The target is a DUF3168 domain-containing protein from unclassified Bacteroidota, or possibly one domain of it: MKRIYEGVAKLIQDNVFEIAWIDQDTGQLEYYTLRPGLDFPAALIDVSYTDCQNNGAGQEQRCTVEINVRLVFEVWSEANMAAPESVRDLALSFYDIIDKVRLALHARKIATGEVLYRTSVRPERREDGLKVFNMSFRCKTTEK

The starting design is a helical minibinder of 86 residues: SNREKMDKLQEEIEEVLRNSGHPGAEKVLEKLRERKEKILEKISDLREAVRSFRNIFLNLVVRYMGGKLSAEDMKKINELFEKAMQ

The site combines hydrophobic target residues, including F17, P41, W76 and L90, with acidic ones such as E18, D39 and E74. The binder meets it mainly through helix 3, supported by helices 2 and 4 and the connecting loops. All structures and outcomes here are computed predictions, and none has been measured. Each candidate mutates the reference, the best binder so far, which is initially the starting design.

The first candidate, N55S+L58A+V62T, ranks far worse. In the reference, binder N55 hydrogen-bonds to target E18, L58 rests on target D89 and L90, and V62 lies against target E74, V75, W76 and L90. The mutant has no reliable placement, so it is only an inference that smaller or more polar side chains cover this surface poorly.

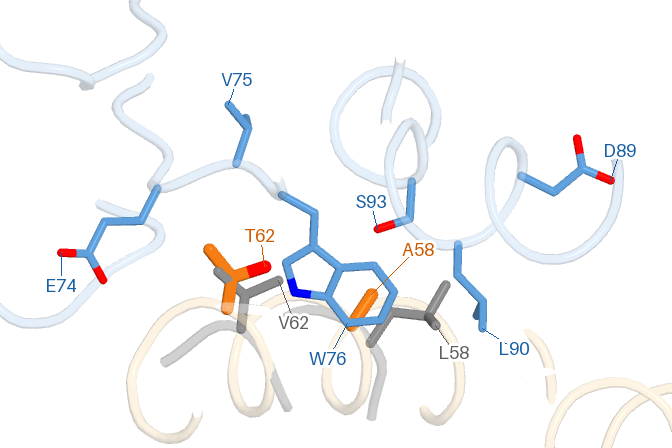
V62T and L58A near target E74, W76 and L90, with old side chains gray, new ones orange and target residues blue. Dashes in these pictures mark polar contacts in a single prediction; the text counts only contacts that most of the models share.

N55D+N59F+R63F is predicted to impair binding greatly, and its position on the target is unresolved. Binder N59 ordinarily touches target P41 and hydrogen-bonds to target S93, while R63 forms salt bridges with target D39 and E74. Removing that positive charge and placing an acid beside target E18 are both plausible costs.

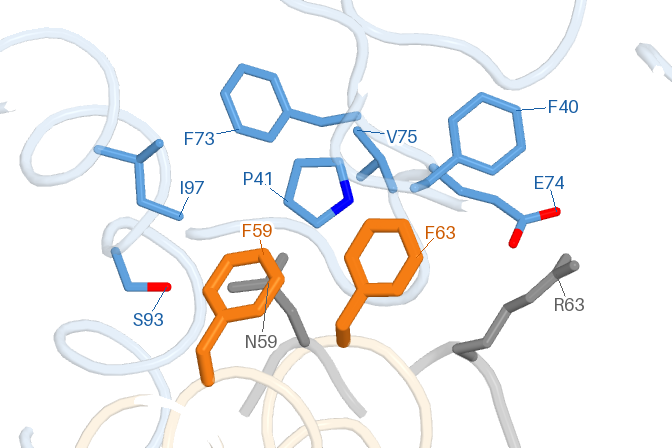
N59F and R63F with target F40, P41, F73 and E74.

Q10Y+N59L+K75E ranks worse, with no dependable pose. Binder Q10 and K75, in helices 1 and 4, have no persistent target partner. Leucine at 59 cannot make the hydrogen bond to target S93, although the other mutations may also matter.

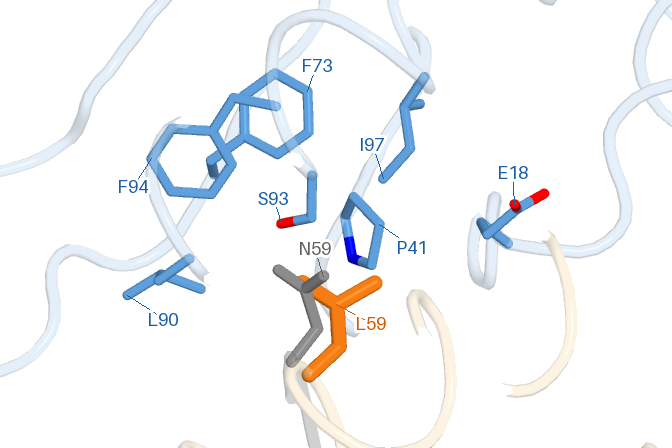
N59L among target P41, F73, S93 and I97.

By the model, R35E+L58M+M74F is much less likely to bind. Binder R35, in helix 2, donates a hydrogen bond to the backbone of target F17, which glutamate's side chain cannot do. The other mutations alter side chains facing target L90 and grazing target S86, but the complex is too uncertain to show how they fit.

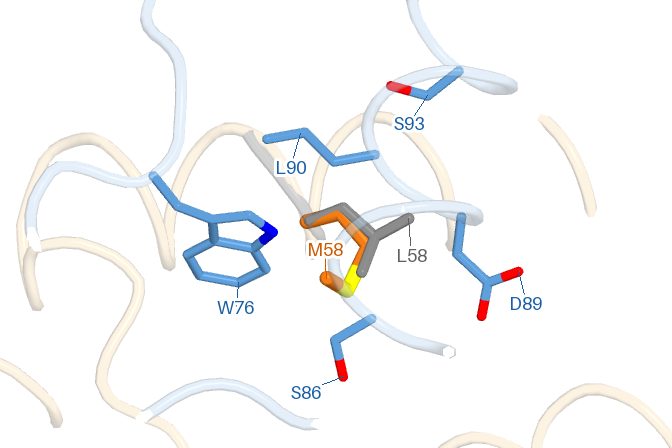
L58M overlaid on the reference pose, beside target D89 and L90.

E48Q+N55Q+R63K is expected to reduce affinity sharply. Binder E48 has no stable contact, and the other mutations preserve an amide and a positive charge. Reach and geometry may therefore matter near target E18 and D39, though no trustworthy pose confirms this.

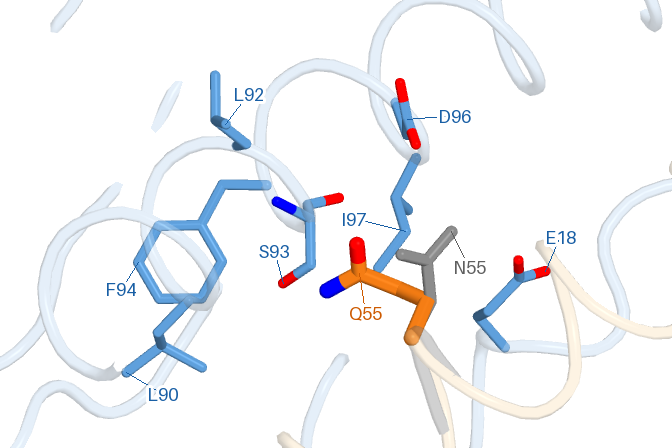
N55Q overlaid on the reference pose, near target E18 and S93.

With I43V+I56L+M74L, the binder ranks worse and cannot be placed with confidence. In the reference, binder I43 lies against target F17, I56 against target E18, and M74 just reaches target S86. All remain hydrophobic, and the contacts do not explain the loss.

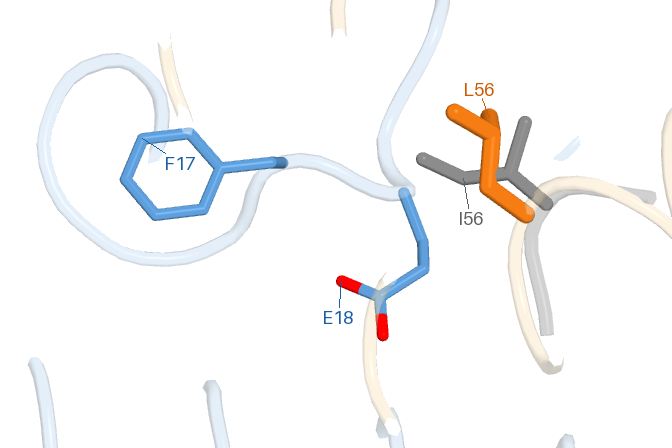
I56L beside target F17 and E18.

N55D+N59F+V62L ranks far worse, again without a settled pose. Aspartate may be repelled by target E18, and leucine may crowd the surface around target W76. Because N55D and N59F have so far appeared only together, their effects cannot be separated.

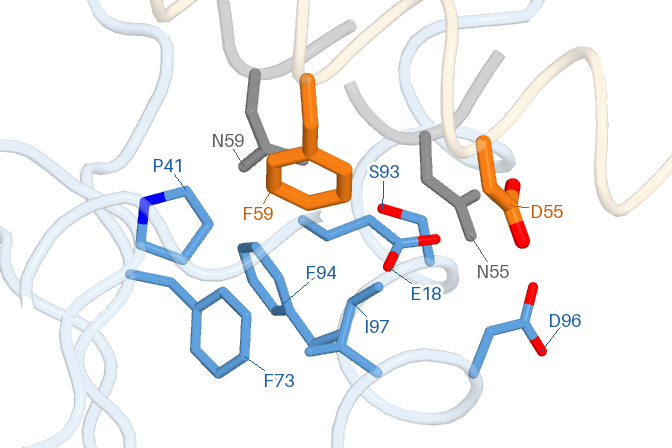
N59F and N55D with target E18, P41, F73 and S93.

K38Y+R63Y+L69F is predicted to impair binding severely. Binder K38 and L69 only brush target F17 and M81, respectively, whereas R63 pairs with target acids. Losing those salt bridges is a reasonable explanation, although the mutant's own contacts are uncertain.

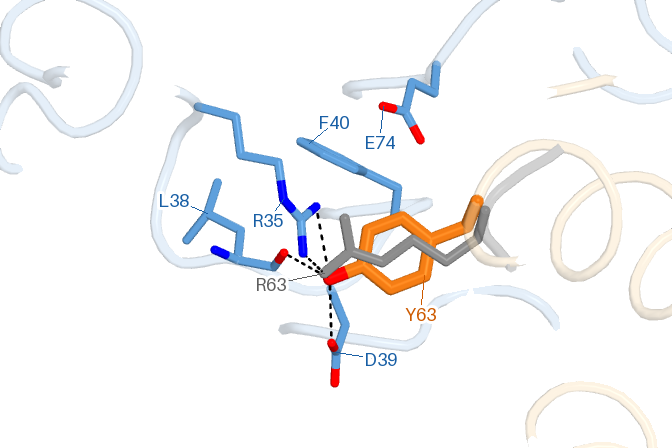
R63Y near target L38, D39, F40 and E74.

S52I+N55T+L80A is expected to enhance affinity greatly. Binder S52 hydrogen-bonds to target E18 and K100, whereas I52 lies against target F17 and E18. Binder T55 still touches target E18 without the former hydrogen bond, and position 80 has no steady contact before or after.

The pose shifts, giving binder K31 a salt bridge to target D39, binder R35 a hydrogen bond to the target E18 backbone, and binder R54 one to target S86. Binder I56, L58 and N59 lose their respective contacts with target E18, D89 and S93. Nonpolar packing around target F17 may favor this arrangement, but no mutation can be credited alone. All three pass into the new reference.

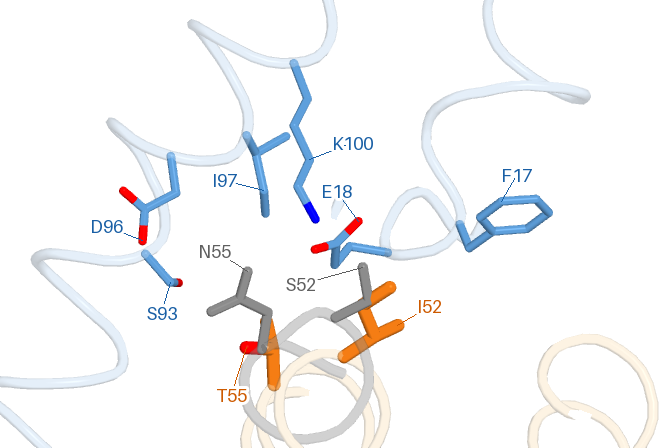
N55T and S52I beside target F17, E18, S93 and K100.

On that background, K38R+N59F+L69I ranks better and becomes the reference. Where binder N59 touches only target F40 and P41, F59 also reaches target F73, L90, F94 and I97, apparently filling a hydrophobic pocket. Binder position 69 exchanges a glancing contact with target A82 for packing against target W76, R38 engages target F17 less than lysine does, and I56 regains target E18. The ring is the likeliest contributor, which suggests that its earlier results reflect the accompanying mutations or the earlier pose.

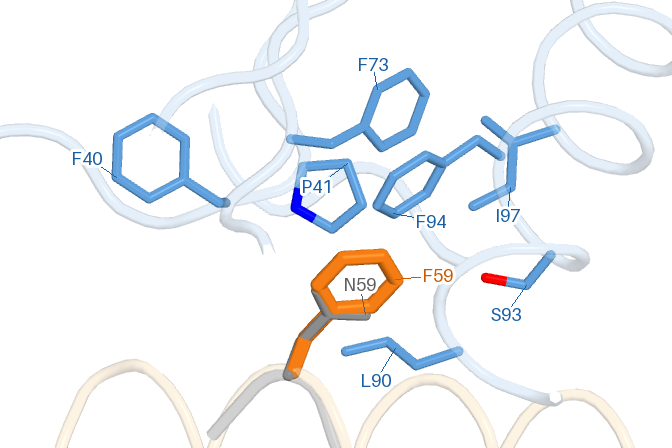
N59F among target F40, P41, F73, L90, F94 and I97.

I43L+R63H+N78D ranks about the same and is not retained. Binder L43 keeps the contact with target F17, while D78 loses asparagine's hydrogen bond to target S86. Binder H63 gives up the salt bridge to target D39 and the bond to the target L38 backbone, but hydrogen-bonds to target E74 and relieves the like-charge approach to target R35. These effects may balance.

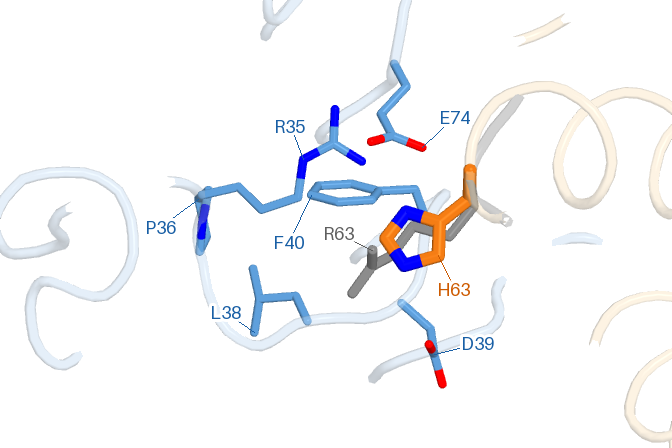
R63H with target R35, L38, D39 and E74.

E41A+I43L+R63H leaves predicted binding essentially unchanged, so the reference stands. Binder position 41 has no lasting partner, and L43 and H63 behave as before. Binder K42 gains a salt bridge to target D14, while K31 loses its bridge to target D39 and V62 leaves target E74.

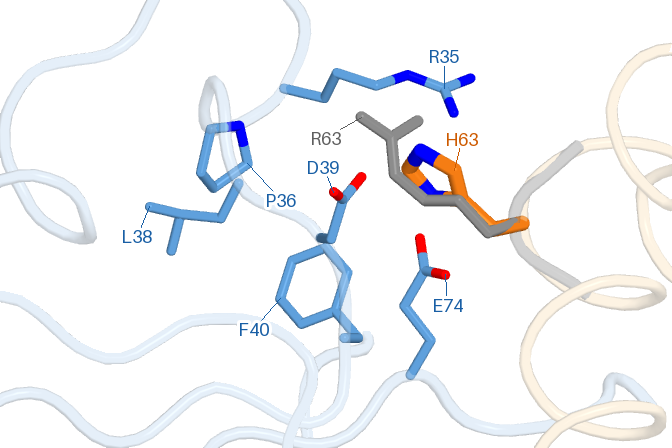
R63H beside target D39, F40 and E74.

I43L+T55E+F59I is far less likely to bind, by the model, and yields no reliable complex. Since I43L appears in both neutral candidates, suspicion falls on the others. Glutamate would confront target E18, and isoleucine probably fills the pocket less fully than phenylalanine.

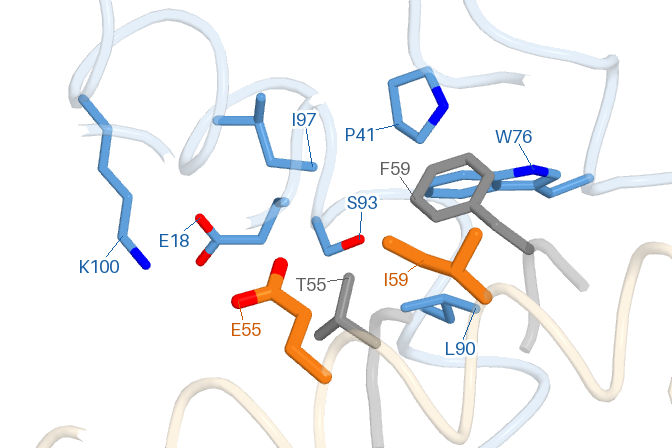
F59I and T55E with target E18, P41, L90 and I97.

R54M+F59Y+M74K ranks far worse. Binder M54 loses the salt bridge that arginine now makes with target D89. Binder Y59 hydrogen-bonds to target S93 but leaves target F40, L90 and F94, suggesting that the pocket accommodates a hydroxyl poorly. Binder position 74 moves from target A83 to target N80 and M81, and the binder's G67 and I69 detach from target W76.

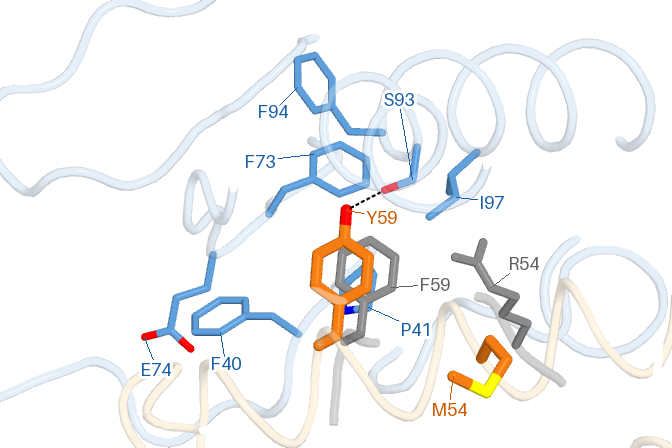
F59Y and R54M with target P41, F73, S93 and I97.

R38W+L58H+G67V is expected to reduce affinity substantially. Binder W38 gains fuller contact with target F17, but the more polar H58 leaves target L90, and V67 touches target W76 without glycine's backbone hydrogen bond. Binder R54 also loses target D89, and F59 loses target F94, so the disturbance appears to spread along helix 3.

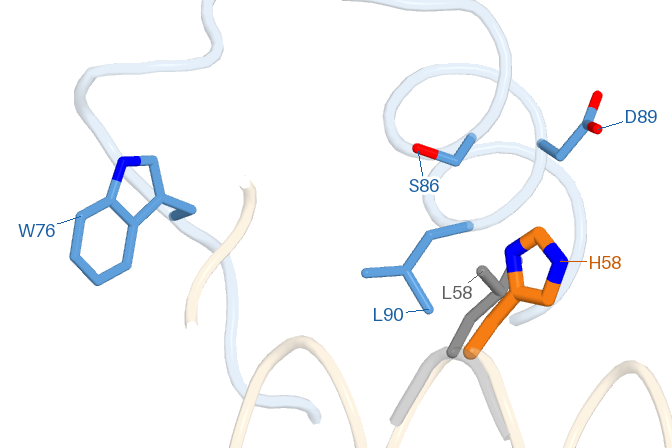
L58H near target W76, D89 and L90.

R35Q+L58I+V61G is predicted to impair binding strongly, leaving the pose undetermined. Glutamine may fail to reproduce binder R35's hydrogen bonds to the backbone of target F17 and E18. Glycine removes the side chain resting on target W76, and isoleucine reshapes the one facing target L90.

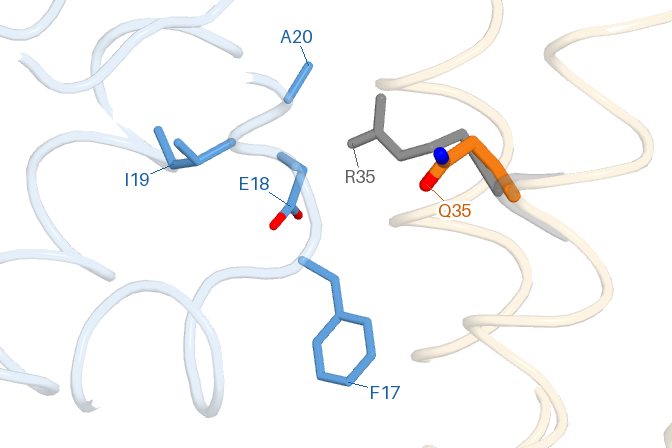
R35Q beside target F17, E18 and A20.

R38K+L58I+Y64F ranks far worse. Binder I58 retains target L90 and adds target W76, but K38 makes no steady contact, and F64 lacks the hydroxyl that bonds to target D39. Binder K31 also loses its salt bridge there, while R54 and V61 lose packing against target D89 and W76, respectively. Weaker anchoring at target D39 may contribute.

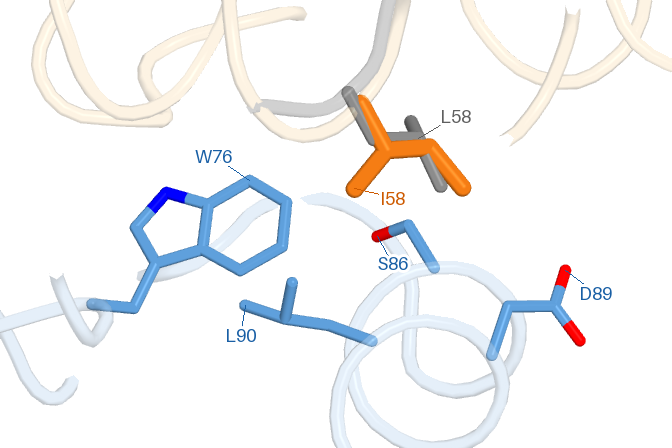
L58I with target W76, D89 and L90.

By the model, K31Q+K42D+I56A is much less likely to bind. Binder Q31 forfeits the salt bridge to target D39, and A56 no longer reaches target E18. Binder D42 still touches target F17, but its charge may suit this acidic neighborhood poorly.

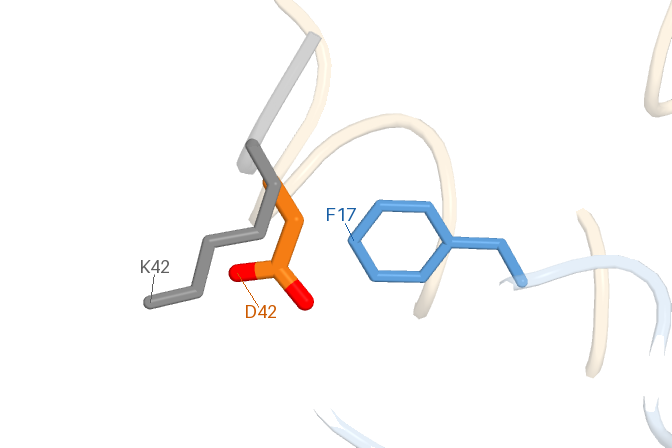
K42D beside target F17.

The best design carries K38R+S52I+N55T+N59F+L69I+L80A and ranks far better than the start, with a confidently predicted interface: SNREKMDKLQEEIEEVLRNSGHPGAEKVLEKLRERKERILEKISDLREAVRIFRTIFLFLVVRYMGGKISAEDMKKINEAFEKAMQ

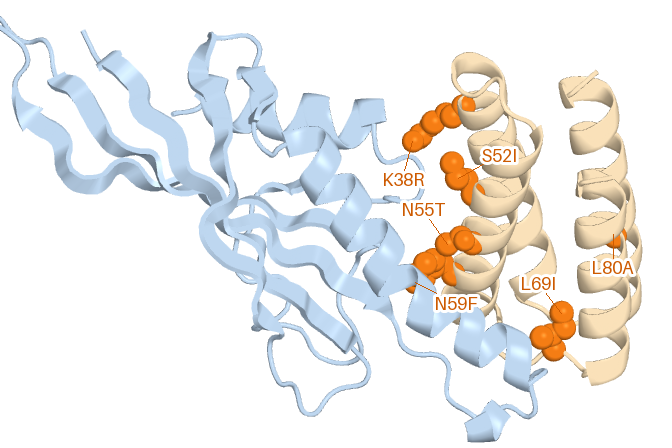
The final complex, with the target pale blue, the binder pale orange and side chains that differ from the start as orange spheres.

The predictions favor a largely hydrophobic face on binder helix 3: phenylalanine at 59 for the pocket around target F73 and F94, isoleucines at 52 and 56 and threonine at 55 along the target's F17 and E18 loop, and leucine at 58 against target L90. Binder V61, V62 and I69 cover target W76, with G67 supplying a backbone hydrogen bond. Around this core, they favor binder K31 and Y64 for target D39, binder R54 for target D89, and binder R35 for the target backbone. Position 63 accepts arginine or histidine, and 43 isoleucine or leucine.

Because the mutations come in groups, the cautions are tentative. The predictions disfavor acids at binder position 55, aliphatic or hydroxyl-bearing replacements at 59, shortened hydrophobic contacts, and removal of the positive charges and hydrogen-bond donors that border the core.